The target is a bacterial cupin type-2 domain-containing protein.

Target sequence: MQNKFSLAAAQEALKQSGQEFTLLLEHGTLAVELYQPHETVKQTPHEQDEVYVIATGESKFFLSGETSQVRAGDFLFVPAAAEHRFLNFSPDFSTWVLFYGPKGGENGIVKKVAIP

Starting nanobody, numbered sequentially: QVQLVESGGGSVQAGGSLRLSCAASGQTLQVSRMGWFRQAPGKEREGVAALRRANGDTYYADSVKGRFTVSLDNAKNTVYLQMNSLKPEDTALYYCAAKDGLRGSFFLPEDITYWGQGTQVTVSA

A model of the two together, with the target as the first chain:
């Protein structure tokens, strides 16, 4: 069973297909894609909670009225249905996207642990 | 590419049942969700039911909950819509739909990757 999904191989798949995303793994509610946007587009709110792990490049990131700068290595949590989009992303920008959990997102409080 | 071919449409009296089938062929590895839309004359195309292939989870429009059931035969790569307790307002052209990946929503037509040609369902009073 293959358990490694190479970033380079996923990027090549996107180059070959011309698509913005490629689905790599599904298990239960979990789905994993590599996403490489071509244009700044308002994202349709997603039905599940999701996580972005920035793989290459950098971008501004809009989430629910706030904008931040993000770059390779950054982890972004986006609750289900939240309005979000990547803005002014670099030409080499790409990100892993992980969708998980029930439609409408997990219930309850989002516990955030502050890191100095 | 994926091709979707619907069958099973027809005419039935109110209270009756129909079962729609949609056979998918081609390169379906990227297809995460499959399901059904419908369009009545003079109305916008609306989502009816969806099934997530990886885990079998199902989702329904409020107007059909309890009456319609979506299911999948993985071996035949075929999605079904069982329609019970049909009402005249269910009359529409029914489209099979398939969506690559998990980005966006199945219930928004603009997020759908592949469409079938549609099969007519007519429910008389």

All structures and binding outcomes here are computed predictions, not measurements.

## Step 1: L108F

Swapping L108 in the nanobody's CDR3 for phenylalanine leaves the ranking about level. Leucine rests against the target's T44, and the larger ring reaches P45 as well. The extra contact brings no clear advantage, so the starting design remains the parent, the best design so far and the one the next step builds on.

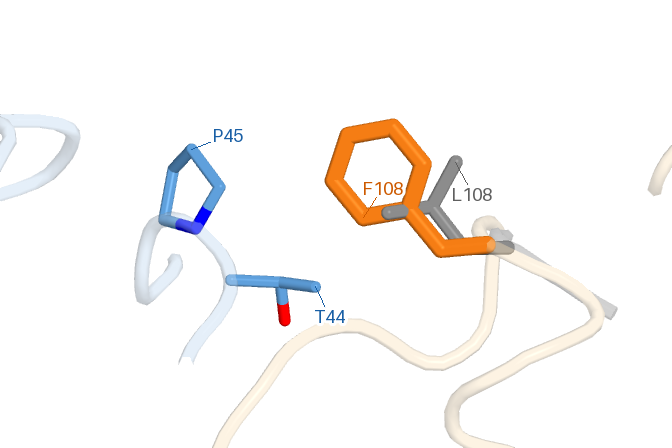
L108F, with the old side chain in gray, the new one in orange, and target residues T44 and P45 in blue. In every panel, a dashed line is a polar contact in that particular model; the description keeps to bonds found in a majority of the models.

## Step 2: R103M

R103M, also in CDR3, scores far below the parent. The arginine lies against the target's F21, Y35, H46 and F99 and hydrogen-bonds to Y52. Methionine keeps a long, flexible chain but lacks the charged tip, and with this swap alone the nanobody cannot be placed reliably. The parent stands.

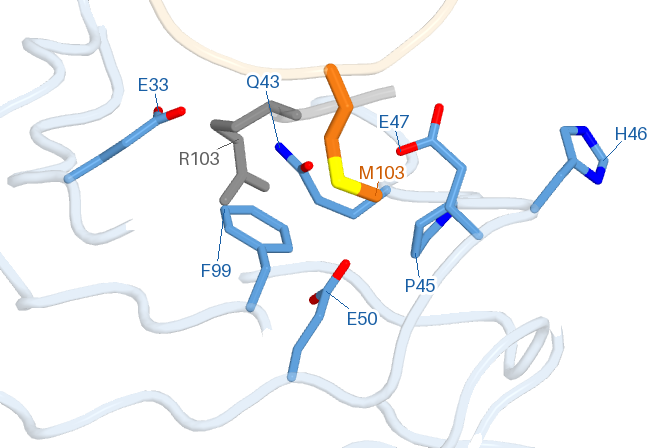
R103M with nearby target residues, including E33, H46, E50 and F99.

## Step 3: F107G

The predicted effect of F107G in CDR3 is negative. The phenylalanine has no consistent target contact, while glycine grazes the target's E47 and the binder's F106 gains a backbone hydrogen bond to that glutamate. These contacts don't explain the drop, though the ring may help support the loop's shape. F107 stays.

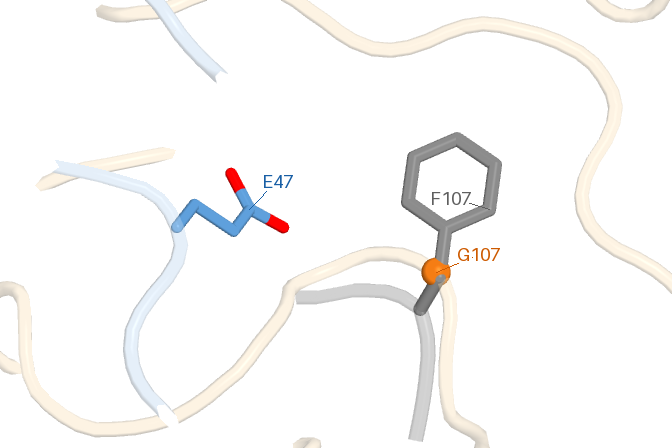
F107G beside the target's E47.

## Step 4: R103M and T113H

Together, the CDR3 swaps R103M and T113H come out ahead in the prediction. M103 keeps the target's aromatic F21, Y35 and F99, suitable partners for a nonpolar chain, but gives up H46 and the bond to Y52. H113 lightly meets the target's Q19 and F21, where threonine made no lasting contact.

Elsewhere, the binder's S32 gains a hydrogen bond to target E26, and its Y59 settles against target E47. The binder loses R33's salt bridge to E47, N55's bond to the backbone of target G28, and D100's close contact with F21.

Since R103M alone ranks far worse, T113H makes the difference when methionine is present, although its effect alongside arginine is untested. Both swaps enter the new parent.

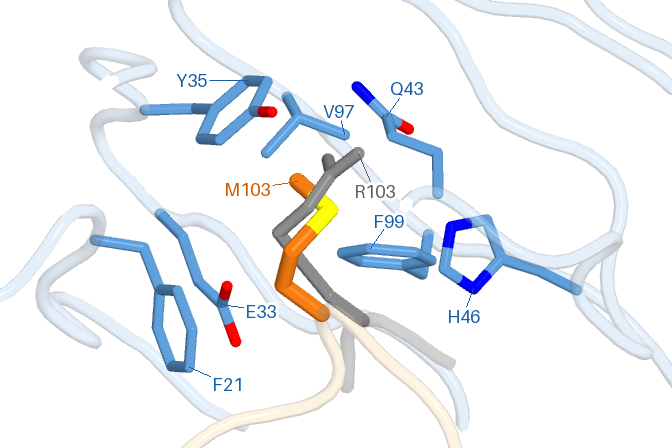
R103M among target residues including F21, Y35, V97 and F99.

## Step 5: S32A and L108N

With S32A in CDR1 and L108N in CDR3, the design scores about the same as the parent. Alanine trades serine's hydrogen bond to the target's E26 for faint contact with L23 and E26. Asparagine loses leucine's already marginal contact with target T44. Neither original interaction seems essential, but neither swap is kept.

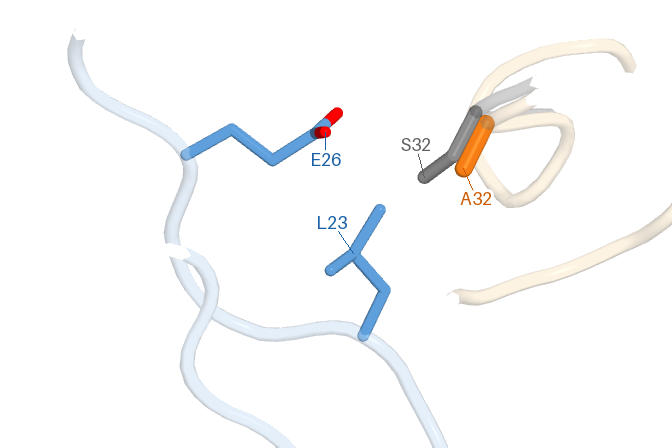
S32A next to the target's L23 and E26.

## Step 6: S32V and G101N

Pairing S32V with the CDR3 swap G101N ranks far worse. In the parent, S32 bonds to the target's E26 while G101 skims its F21 and E33; the variant has no dependable placement. Both swaps add bulk close to the target, so crowding is plausible, but their effects cannot be separated. Both are dropped.

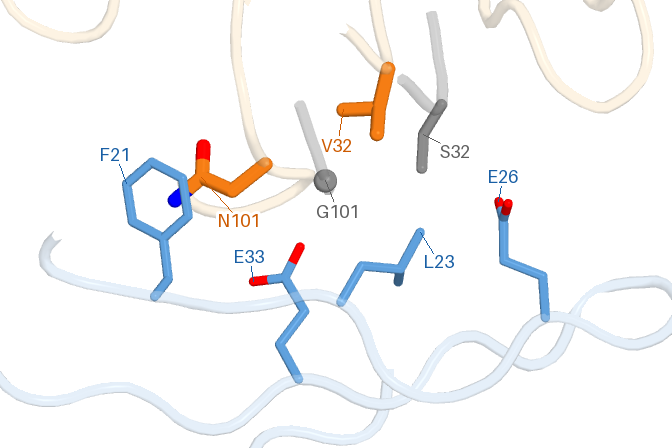
G101N and S32V with target residues F21, L23, E26 and E33.

## Step 7: H113D

H113D comes out far behind in the prediction. Histidine only brushes the target's Q19 and F21, yet with aspartate the arrangement of the complex becomes uncertain. A short, negatively charged side chain may be a poor neighbor for F21's nonpolar ring, which a histidine ring can lie against. The parent keeps H113.

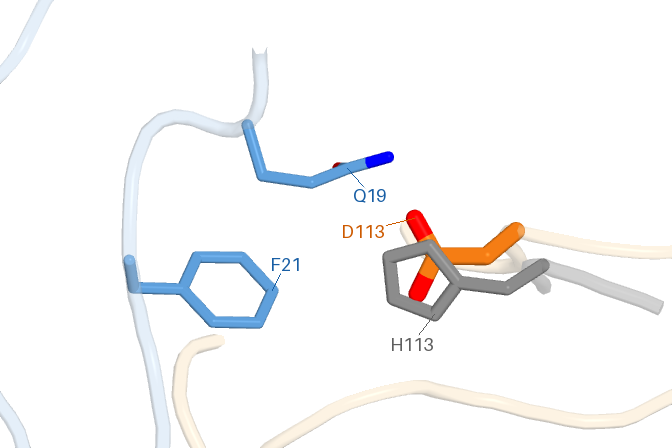
H113D near the target's Q19 and F21.

## Step 8: S32P

S32P has a strongly negative predicted effect. The hydroxyl that bonds to the target's E26 is gone, and no clear binding position emerges. Alanine also lacks that hydroxyl and is tolerated in step 5, so the likelier problem is proline's ring, which restricts the backbone and removes its amide hydrogen. Serine stays.

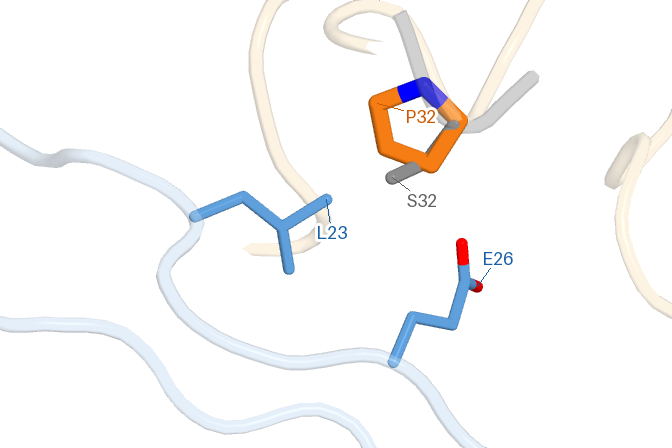
S32P alongside target residues L23 and E26.

## Step 9: G101H and L102Y

The adjacent CDR3 swaps G101H and L102Y score far below the parent. G101 sits at the edge of the target's F21 and E33, while L102 nestles against A31 and F99 and bonds to E33 through its backbone. The variant's contacts cannot be trusted. Two new rings may be more than this space holds, though either could be responsible, and neither is carried forward.

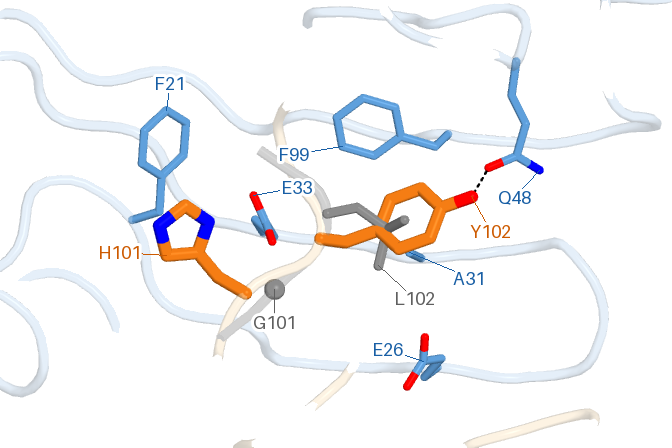
L102Y and G101H with target residues including F21, A31, E33 and F99.

## Step 10: R52V and L108D

Combining R52V in CDR2 with L108D in CDR3 ranks far worse. R52 forms a salt bridge with the target's E26, lies along T29, and hydrogen-bonds to the T29 backbone and Q48. L108 just reaches target T44. The variant finds no convincing position, perhaps because valine has neither arginine's reach nor its charge, although the new aspartate may contribute. The parent is unchanged.

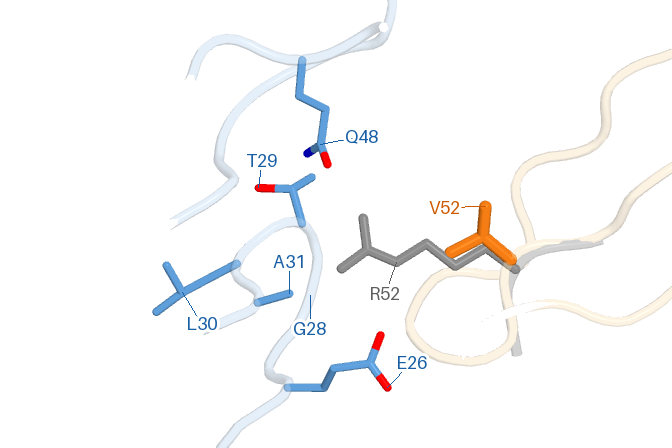
R52V laid onto the parent's pose, with target residues including E26, T29 and Q48.

## Step 11: K99R

The CDR3 swap K99R falls far behind in the prediction. Lysine makes only glancing contact with the target's F21, and with arginine the docking is unresolved. That contact hardly explains so large a loss. Since the charge is preserved, arginine's broader tip may disturb the base of the loop. K99 is retained.

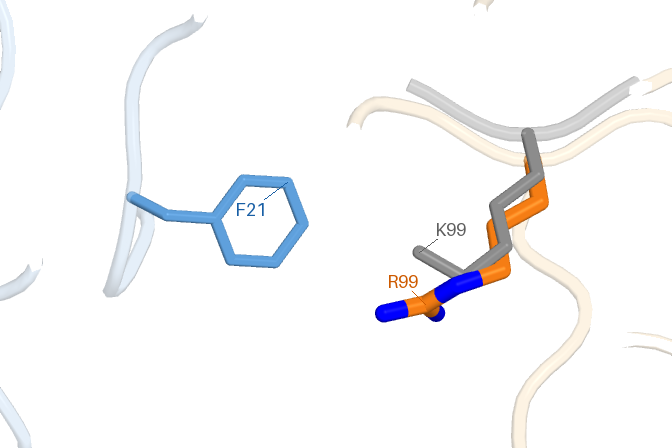
K99R beside the target's F21.

## Step 12: G104R

For G104R in CDR3, the predicted effect is large and negative. Glycine sits lightly against the target's T44 and H46, whereas the arginine variant has no well-defined fit. The loop may need glycine's backbone freedom here, or simply lack room for a long side chain. The swap is discarded.

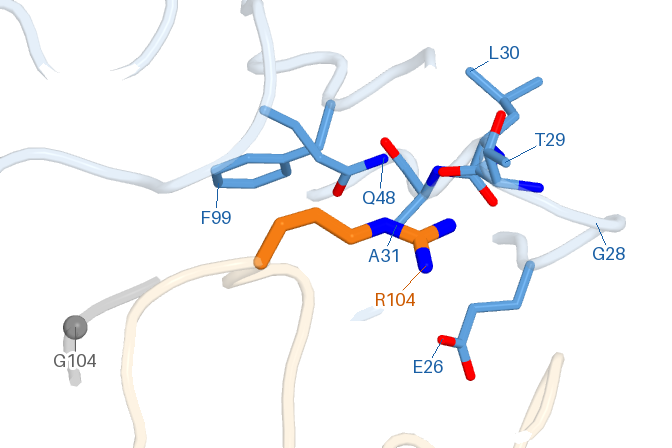
G104R laid onto the parent's pose, with target residues including E26, A31, Q48 and F99.

## Step 13: L102M

L102M scores above the parent. Like leucine, methionine presses against the target's A31 and F99 and makes a backbone hydrogen bond to E33, so the contacts alone don't explain the gain. An unbranched, flexible chain may adapt better to this nonpolar patch. M102 joins the parent.

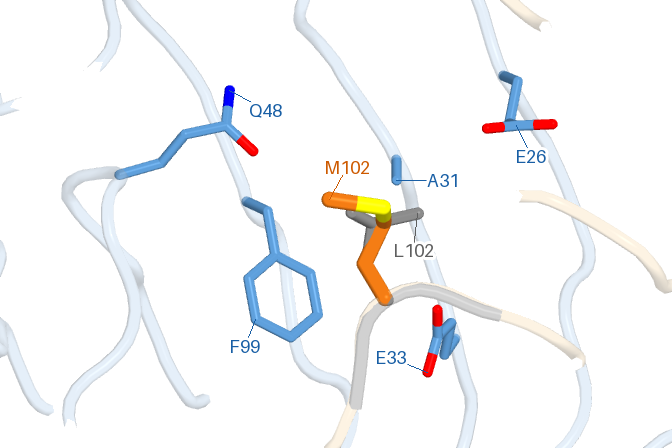
L102M with target residues including A31, E33 and F99.

## Step 14: Y59D and G101A

Y59D in CDR2 plus G101A in CDR3 ranks far worse. Y59 leans on the target's E47 and K103, and G101 grazes its F21, L23 and E33; the variant cannot be positioned with confidence. Aspartate removes the ring and could repel E47, while even alanine's methyl might crowd position 101. Either could account for the loss, and both are left behind.

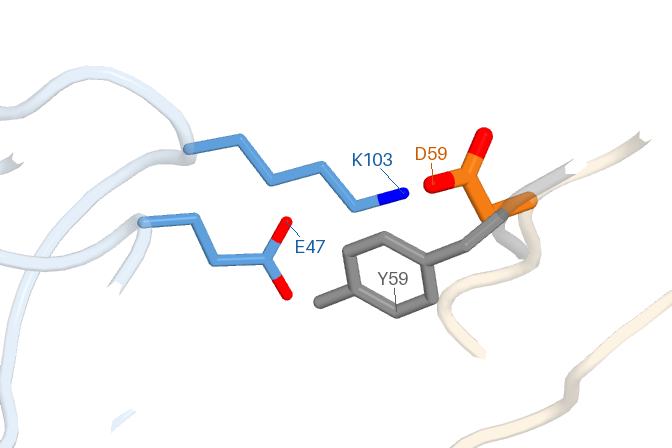
Y59D with the target's E47 and K103.

## Step 15: M103F

M103F scores far below the parent. By now M103 fits against the target's F21, Y35, V97 and F99, with a backbone hydrogen bond to E33. Phenylalanine is also nonpolar, yet it yields no reliable complex, suggesting that a rigid ring is a poor shape for this cluster. Methionine stays.

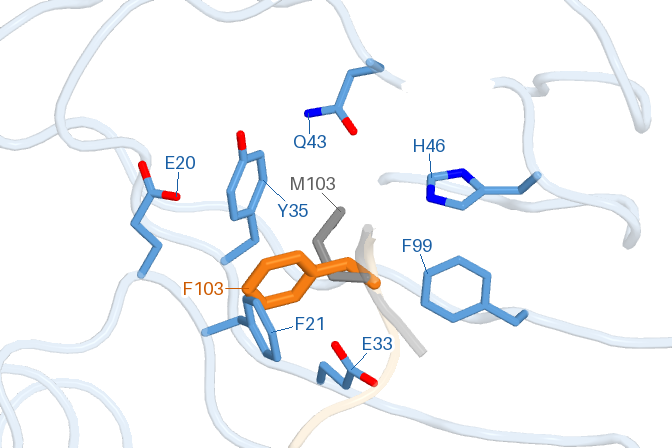
M103F laid onto the parent's pose, with target residues including F21, Y35 and F99.

## Step 16: D100N

The predicted effect of D100N in CDR3 is positive. Aspartate makes slight contact with the target's F21, whereas asparagine hydrogen-bonds to Q19. The swap keeps nearly the same size while removing a charge and adding a hydrogen bond donor, which probably suits a spot between an amide and an aromatic ring. N100 is carried into the parent.

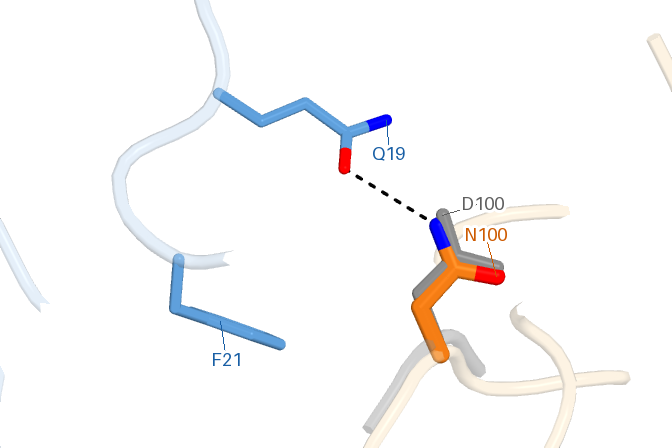
D100N near target residues Q19 and F21.

## Step 17: R52I

With R52I, the design comes out far behind in the prediction. Arginine forms a salt bridge with the target's E26, rests on T29 and bonds to the backbone of T29 and L30. Isoleucine holds no consistent contact. The binder's M102 gains a backbone bond to target H46, while L108 loses its contact with target T44. This single swap suggests that arginine's polar network matters, and R52 stays.

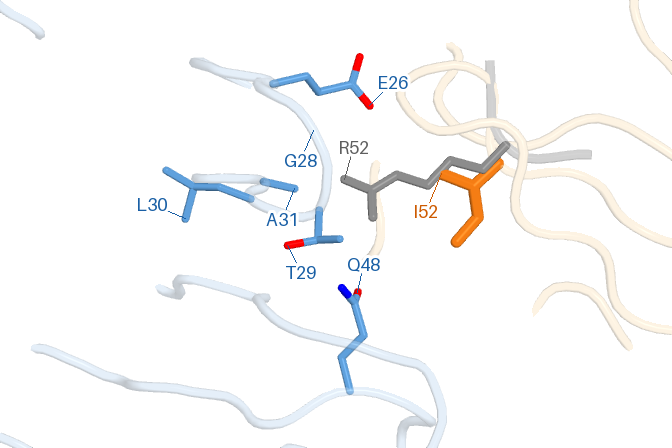
R52I with target residues including E26, T29 and L30.

## The resulting design

The best design comes from step 16 and carries D100N, L102M, R103M and T113H. It ranks far better than the starting nanobody, and its interface is predicted with moderate confidence.

Final sequence: QVQLVESGGGSVQAGGSLRLSCAASGQTLQVSRMGWFRQAPGKEREGVAALRRANGDTYYADSVKGRFTVSLDNAKNTVYLQMNSLKPEDTALYYCAAKNGMMGSFFLPEDIHYWGQGTQVTVSA

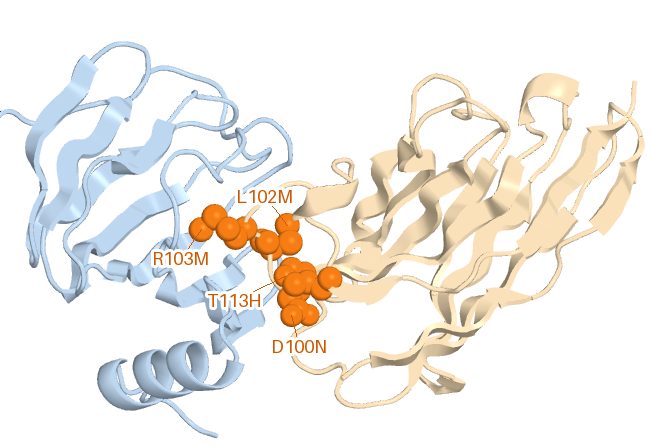
The final complex, with the target in pale blue, the binder in pale orange, and side chains that differ from the start as orange spheres.

## What this target wants from a binder

The predictions favor flexible, nonpolar side chains at the center of CDR3: M102 against the target's A31 and F99, and M103 among its F21, Y35, V97 and F99. M103 does well only in designs that also have H113, which ends up against F21. Nearby, a neutral amide at binder position 100 is preferred to an acid and bonds to target Q19.

In CDR2, the predictions favor long, positively charged R52, which engages the target's E26 and the backbone of T29 and L30. The binder's Y59 rests on target E47 and K103, and its Q30 bonds to target T22 and L23, though neither is tested alone. Binder position 108 looks more forgiving, accepting phenylalanine or, alongside S32A, asparagine.

The predictions also favor keeping binder position 32 small and positions 101 and 104 as glycine, although the evidence for 101 comes only from paired swaps. The changes to avoid are a branched nonpolar residue at 52, proline at 32, phenylalanine at 103, aspartate at 113, arginine at 99 or 104, and glycine in place of F107.